Tuning a minibinder against a Paenibacillus PemK family regulator

This site on a PemK family transcriptional regulator from Paenibacillus mixes greasy valine, methionine and isoleucine side chains with asparagines, serines and tyrosines. A binder has to cover the nonpolar surface without leaving the polar groups short of hydrogen bonds.

Target sequence: MAVAVERVTREVKKMDVWIANLGETNGVKTNIQKGQRPVIVMSNNIGNKYSPVVMVVPLSAQTQKGNLPTHVLLDKDKCGFDRHSVALFEQMRVLDKKDLACKVASIPHEYESSLNSTYKVVAGIN

Starting binder, 80 residues: MSDEELLKITFDFGGQTYNIKEVFENLKDYKKLSKDAALFMNALNIFNLLGQSDSPELQKAYKALVKLIEKYAAEQEKKS

The two are predicted to dock like this:
Amino acid sequence: MAVAVERVTREVKKMDVWIANLGETNGVKTNIQKGQRPVIVMSNNIGNKYSPVVMVVPLSAQTQKGNLPTHVLLDKDKCGFDRHSVALFEQMRVLDKKDLACKVASIPHEYESSLNSTYKVVAGIN
Amino acid sequence: MSDEELLKITFDFGGQTYNIKEVFENLKDYKKLSKDAALFMNALNIFNLLGQSDSPELQKAYKALVKLIEKYAAEQEKKS
């Protein structure tokens, strides 16, 4: 009767943006400022439904750092962000869902092709 | 199509040949909190990229994995 109930408390979908607690090493009170960073969920929704983990790509507001083929620029006005951001696919990682703090946006569908293509580059699958 | 038939499906992706059994077994590791990270990571990347493909052959492989994953998840719920 109470099967899989805890997995239903959070709905995590591909292309959602969450504030994630990165670097959670049990430093007391470090989770407010350090290590809280926005991430895009890039794992597919079947995995997002059934797995305790997701694949995420961190965002940075430092859009001037470089034009790597693993970067996708995200327009703040189109995405509903406070600042223009860049998705850093070279820093893509698996993250435990419990480290997702809150959902803050969904990336517009117009970005899907570029996000998927960049994922393909970083995964090394041609 | 039976589970045994699904597990025998093979597909070519990224210059490599995979079979559904191999990918599915590696994906099941995400029930463990951490991982044989390399094998799980590769399988997760394949699964995510298959779902993006327009190729009928790769979509067949994707749907086979989805069916096996959904069945496995239902079986695990019965055991808990």
């Amino acid at each position: 009767m109470a099967v899989a109930v805890e997995r239903v408390t959070r709905e995590v979908k591909k292309m959602d943006v969450w504030i994630a607690n990165l670097g959670e090493t049990n430093g007391v009170k470090t989770n407010i400022q350090k290590g809280q960073r926005p991430v895009i969920v890039m794992s597919n929704n079947i995995g997002n439904k059934y797995s305790p983990v997701v694949m995420v790509v961190p965002l940075s507001a430092q859009t001037q750092k470089g034009n790597l083929p693993t970067h996708v620029l995200l327009d703040k006005d189109k995405c509903g962000f406070d600042r223009h951001s860049v998705a850093l696919f070279e820093q893509m990682r698996v993250l435990d869902k419990k480290d997702l703090a809150c959902k803050v946006a969904s990336i517009p569908h117009e970005y899907e092709s570029s996000l998927n293509s960049t994922y393909k580059v970083v995964a090394g699958i041609n | 199509m039976s589970d045994e038939e699904l597990l025998k499906i093979t597909f070519d992706f990224g210059g490599q040949t995979y079979n559904i059994k191999e990918v599915f077994e590696n994906l099941k590791d995400y029930k463990k909190l951490s991982k044989d990270a390399a094998l799980f990571m590769n399988a997760l990347n394949i699964f995510n990229l298959l779902g993006q493909s327009d190729s009928p052959e790769l979509q067949k492989a994707y749907k086979a994995l989805v069916k096996l994953i959904e069945k496995y998840a239902a079986e695990q719920e019965k055991k808990s």

All structures and binding outcomes here are computer predictions, not measurements. The binder's fourth helix makes most of the starting contacts, and each variant is built on the running best.

1. F47H replaces a fourth-helix phenylalanine that rests against target Asn44 and Ile46. Predicted affinity comes out far behind the starting design. The variant has no reliable bound pose, so it is only an inference that the smaller, more polar imidazole covers Ile46 poorly.

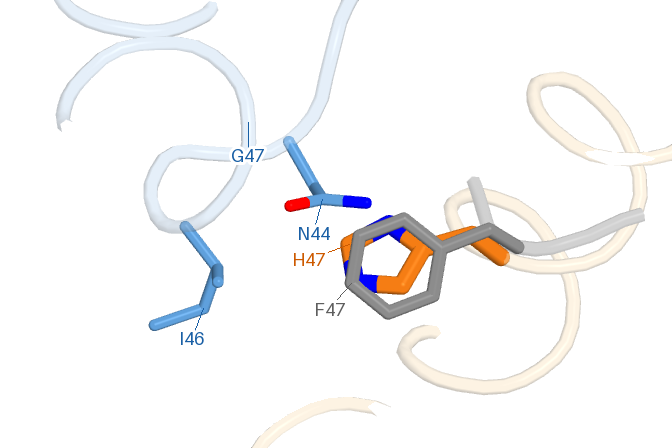
F47H laid onto the earlier pose, with the old side chain gray, the new one orange, and target Asn44, Ile46 and Gly47 blue. Only one of the repeated predictions is pictured each time, with dashes for its possible hydrogen bonds; the description keeps to bonds found in a majority of the models.

2. K31P changes a third-helix lysine with no consistent target contact. Modelled binding is enhanced, and the edit is carried forward. Pro31 makes no steady contact at this stage either, so contacts don't explain the gain; proline may help by restricting the local backbone.

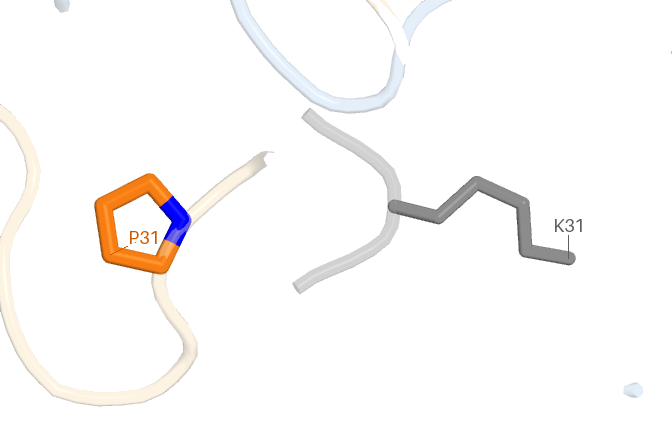
K31P, with the old binder laid onto the new pose and no target residue near enough to draw.

3. E70A+A74E alters the fifth helix, where Glu70 lies against target Tyr50 and Ala74 has no regular partner. Were the binder to take on both, the expected result would be a large loss of binding. No dependable pose emerges. Reduced cover for Tyr50 or the relocated negative charge could be responsible.

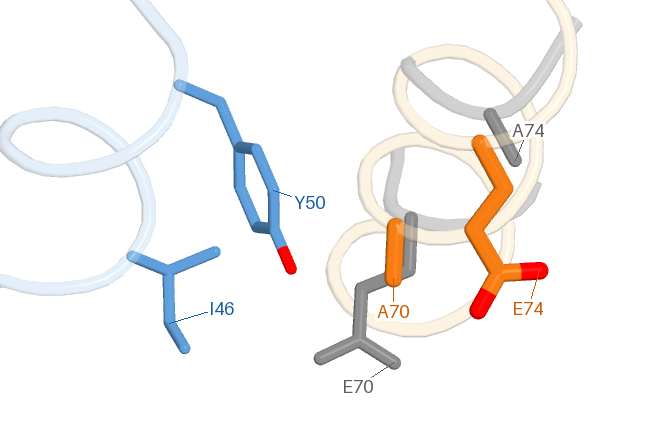
E70A+A74E beside target Ile46 and Tyr50.

4. F47Y+L49M adds a hydroxyl to the ring next to target Asn44 and Ile46, and replaces a fourth-helix leucine touching target Tyr119, Lys120 and Ile125. The predicted change in binding is a large decrease. The binder cannot be placed with confidence. Either position may need its original shape, but the pair doesn't tell us which.

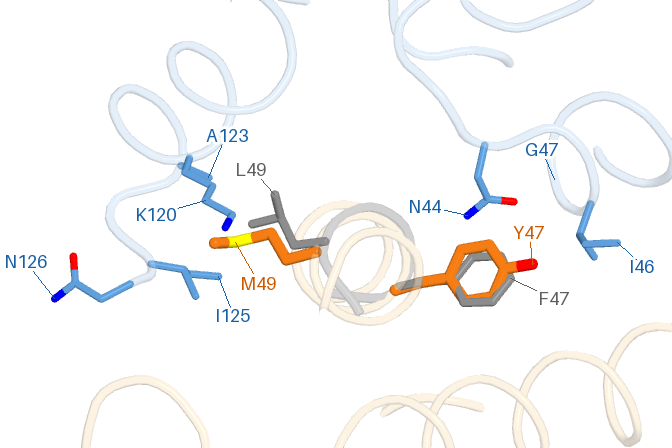
F47Y+L49M laid onto the earlier pose, near target Asn44, Ile46, Lys120 and Ile125.

5. F13L+Y30M+N45H changes Phe13 in the first strand (touching target Ile125), Tyr30 in the third helix (touching target Val53) and Asn45 in the fourth (hydrogen-bonded to target Tyr119 and touching Ala123). Computed affinity comes out behind the running best. Leu13 keeps Ile125, Met30 moves to target Ser51, and His45 keeps the Tyr119 bond while reaching target Met55. Binder Gln52 also shifts its hydrogen bond to the backbone of target Asn116. No single edit can be blamed.

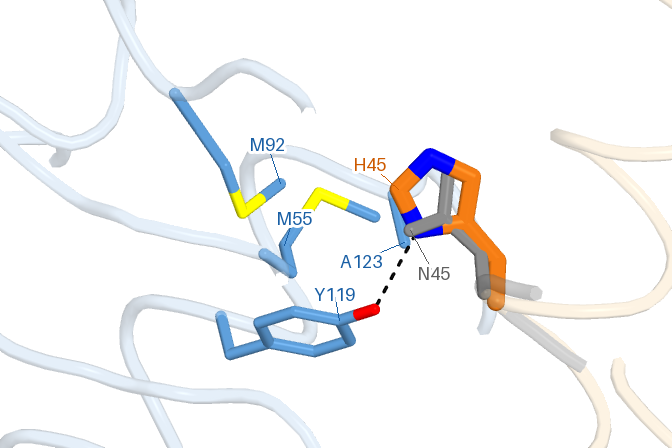
N45H among target Met55, Met92, Tyr119 and Ala123.

6. F13L+N48E pairs the strand edit at target Ile125 with a change to fourth-helix Asn48, which touches target Ser43 and hydrogen-bonds to Tyr119 and to both the backbone and side chain of Asn44. Predicted binding is greatly diminished, and no convincing pose remains. An amide both donates and accepts hydrogen bonds while a carboxylate only accepts, which makes N48E the likelier cause.

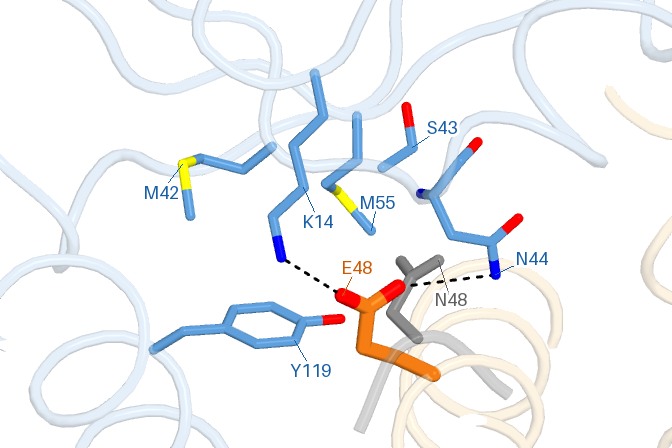
N48E with target Lys14, Ser43, Asn44 and Tyr119.

7. D36E lengthens an acidic residue in a binder loop that has no lasting target contact. Adopting it would bring a large loss of predicted binding. There is no trustworthy pose, and the contacts offer no explanation for so conservative an edit costing so much.

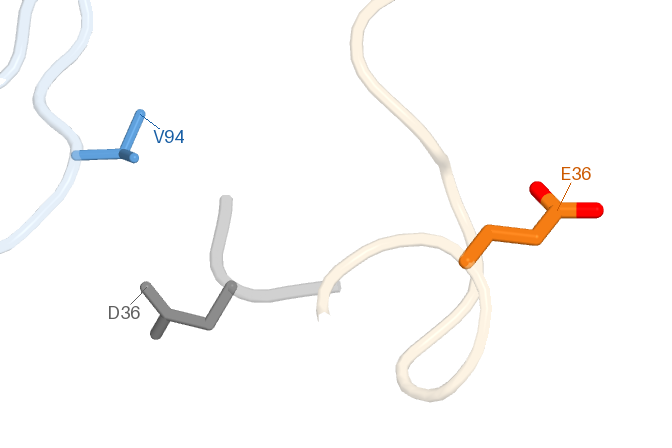
D36E laid onto the earlier pose, near target Val94.

8. F13L+Q52I+K60A changes Phe13 at target Ile125, fourth-helix Gln52, which hydrogen-bonds to target Asn116, and fifth-helix Lys60, which has no steady partner. The computed change in binding is an increase, and all three edits are kept. Leu13 still meets Ile125, while Ile52 gives up the hydrogen bond and lies against target Asn116 and Lys120. Binder Asn45 loses target Ala123. Nonpolar contact with the lysine's carbon chain may help, although Q52I is never tested alone.

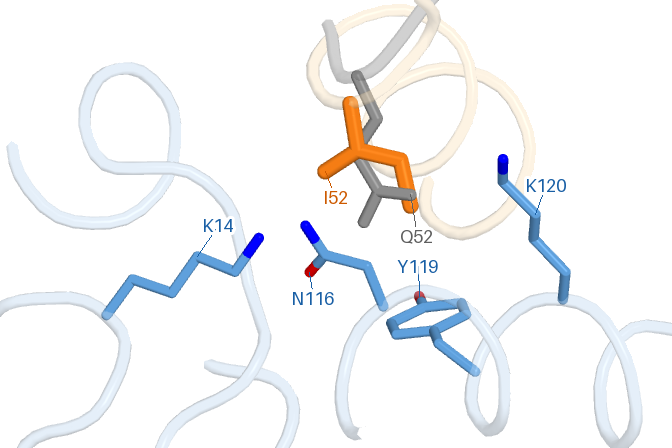
Q52I beside target Asn116, Tyr119 and Lys120.

9. Y30M, now on its own, removes a ring that sits against target Pro52 and Val53. Predicted affinity falls far behind the running best, with no reliable pose. In this version of the binder, a flexible methionine apparently cannot stand in for the ring.

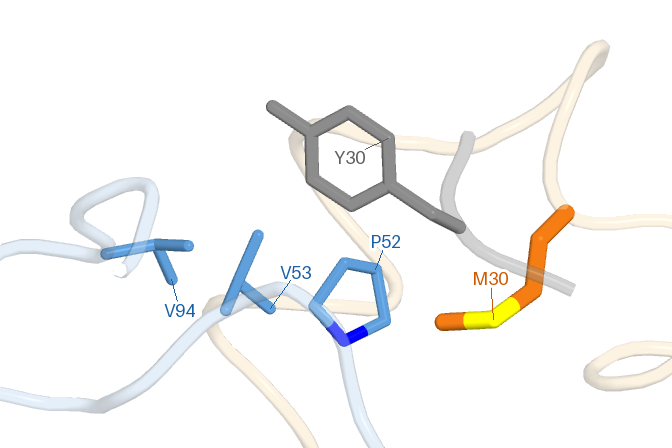
Y30M laid onto the earlier pose, near target Pro52, Val53 and Val94.

10. G51A adds a methyl group at a fourth-helix glycine with no consistent target contact. Modelled binding is enhanced, and this becomes the running best. Ala51 touches target Asn44. It plausibly fills a small gap, and alanine also favors a helix more than glycine does.

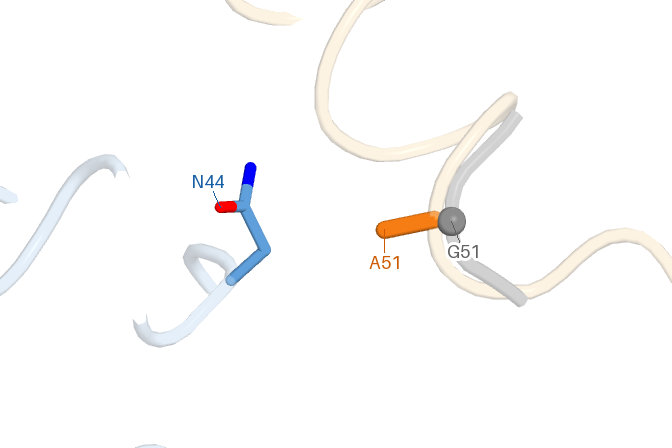
G51A next to target Asn44.

11. L44M+N45H changes neighbors in the fourth helix: Leu44 contacts target Met55, and Asn45 hydrogen-bonds to target Tyr119. Taking on both is expected to improve binding, and both are carried forward. Met44 spreads across target Val53, Val54, Met55 and Val94. His45 retains the hydrogen bond and nestles against target Met55, Met92, Tyr119 and Ala123. Fuller coverage of this nonpolar patch is the likely reason, with credit going to the pair.

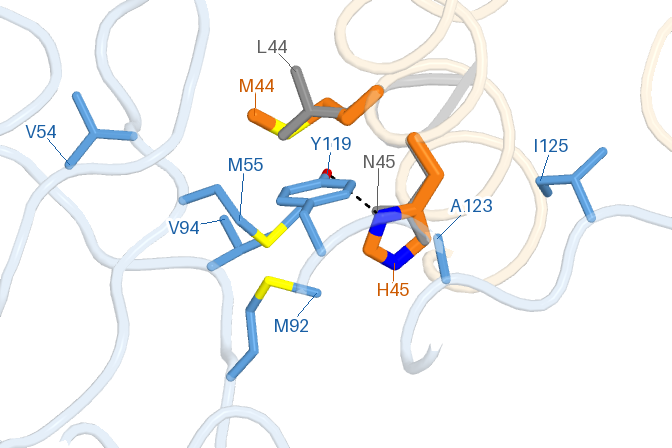
L44M+N45H with target Val54, Met55, Met92, Val94, Tyr119 and Ala123.

12. E70I replaces the binder glutamate lying against target Tyr50. The predicted change in binding is essentially none, so Glu70 stays. Ile70 touches the same tyrosine, suggesting that this contact needs some side-chain bulk more than it needs a charge.

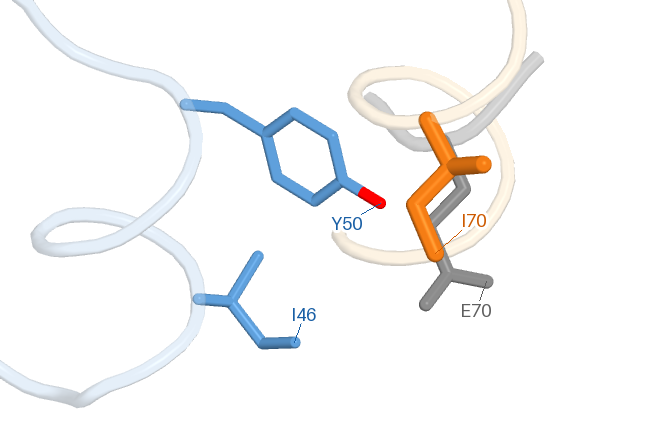
E70I beside target Ile46 and Tyr50.

13. A51V enlarges the binder alanine that touches target Asn44. Computed affinity comes out behind the running best. Val51 still meets Asn44, but binder Met44 loses target Val94 and binder His45 loses target Ala123. The branched side chain may be bulky enough to nudge the helix out of position.

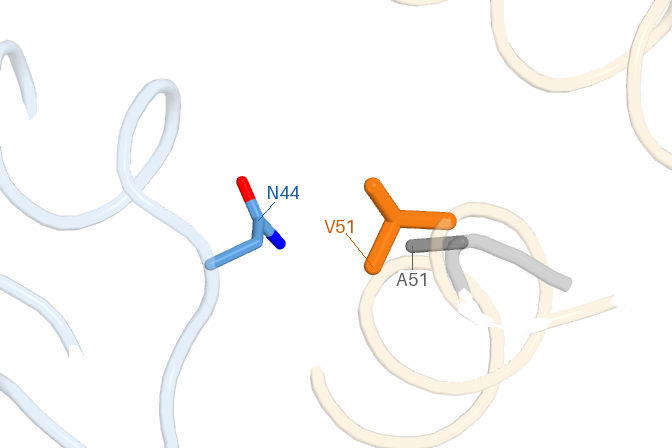
A51V next to target Asn44.

14. G14L+F47V replaces a loop glycine whose backbone hydrogen-bonds to that of target Asn126, along with the ring against target Asn44 and Ile46. Predicted binding is sharply diminished. Leu14 touches target Gly124 without the hydrogen bond, and binder Leu13 loses target Ile125. Val47 reaches only Asn44, while binder Tyr62, Ile69 and Glu70 pick up Ile46, apparently without compensating. Either edit could account for the loss.

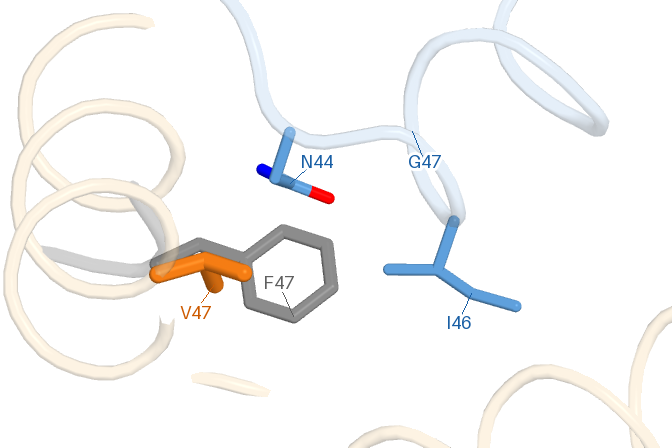
F47V with target Asn44, Ile46 and Gly47.

15. N48E+Y62L changes the amide bonded to target Asn44 and Tyr119, plus a fifth-helix tyrosine that only grazes target Asn44 and Ile46. The modelled change in binding is a large decrease. Glu48 gains a salt bridge to target Lys14 and keeps its bonds to Asn44, but loses the one to Tyr119; Leu62 makes no steady contact. The salt bridge probably cannot repay the lost bond and the cost of pulling a charge from water, though Y62L may contribute.

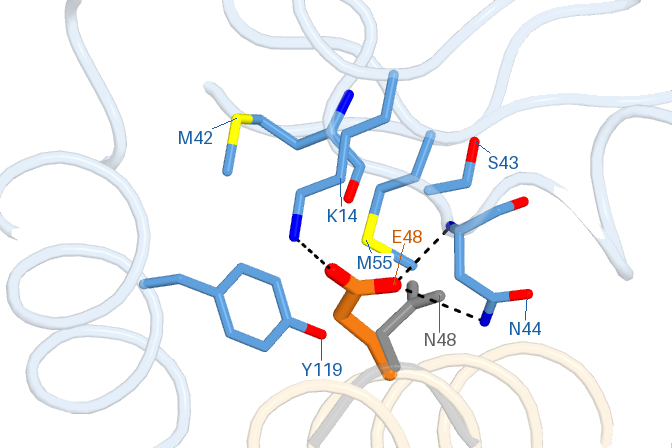
N48E among target Lys14, Ser43, Asn44 and Tyr119.

16. Y30M is tried on a running best in which Tyr30 touches target Val53. Were the binder to take it on, the predicted result would be better binding, so it is kept. Met30 lies against target Gly47, Tyr50 and Ser51. Binder Ser34 gains target Pro52 and Val53, and binder Phe40 gains Ser51, while binder Met41 and Met44 shed some contacts. Only G51A+L44M+N45H separates this from variant 9, so those edits may allow a seating that suits methionine.

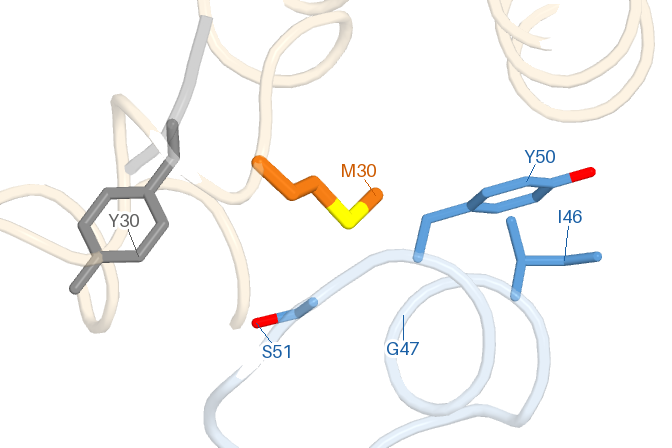
Y30M, with the old binder laid onto the new pose, near target Ile46, Gly47, Tyr50 and Ser51.

The best design overall is variant 16, which carries F13L+Y30M+K31P+L44M+N45H+G51A+Q52I+K60A. It is predicted to bind far better than the start, with a confidently modelled interface.

Final sequence: MSDEELLKITFDLGGQTYNIKEVFENLKDMPKLSKDAALFMNAMHIFNLLAISDSPELQAAYKALVKLIEKYAAEQEKKS

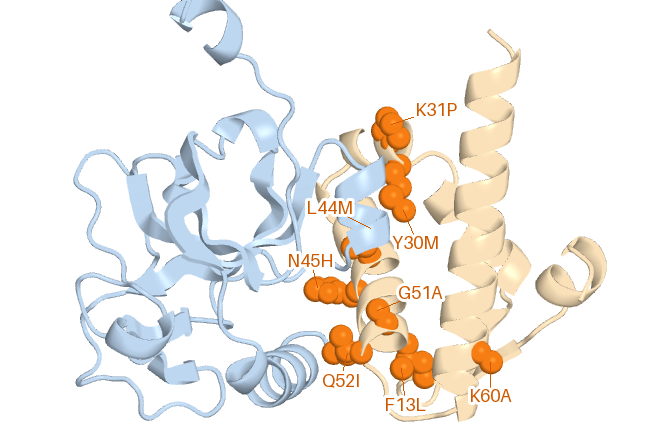
The final complex, with the target pale blue, the binder pale orange, and side chains that differ from the start as orange spheres.

The predictions favor a fourth helix with a neutral hydrogen-bonding center and nonpolar surroundings. Binder Asn48 bonds to target Asn44 and Tyr119, His45 also bonds to Tyr119, and Phe47 covers target Ile46. On one side, binder Phe40, Met41 and Met44 cover the target's Val53, Met55 and Val94 patch. On the other, binder Leu13, Leu49 and Ile52 supply aliphatic contact along the target's stretch from Asn116 to Ile125. The fifth helix lies over target Ile46 and Tyr50, with glutamate or isoleucine serving about equally at position 70.

Binder position 51 does best with alanine, position 31 with proline over lysine, and methionine at 30 is favored only with the later fourth-helix edits in place. The predictions argue against replacing Phe47, charging position 48 or lengthening Asp36, and suggest caution at Gly14, though the evidence for positions 48 and 14 comes only from combined edits.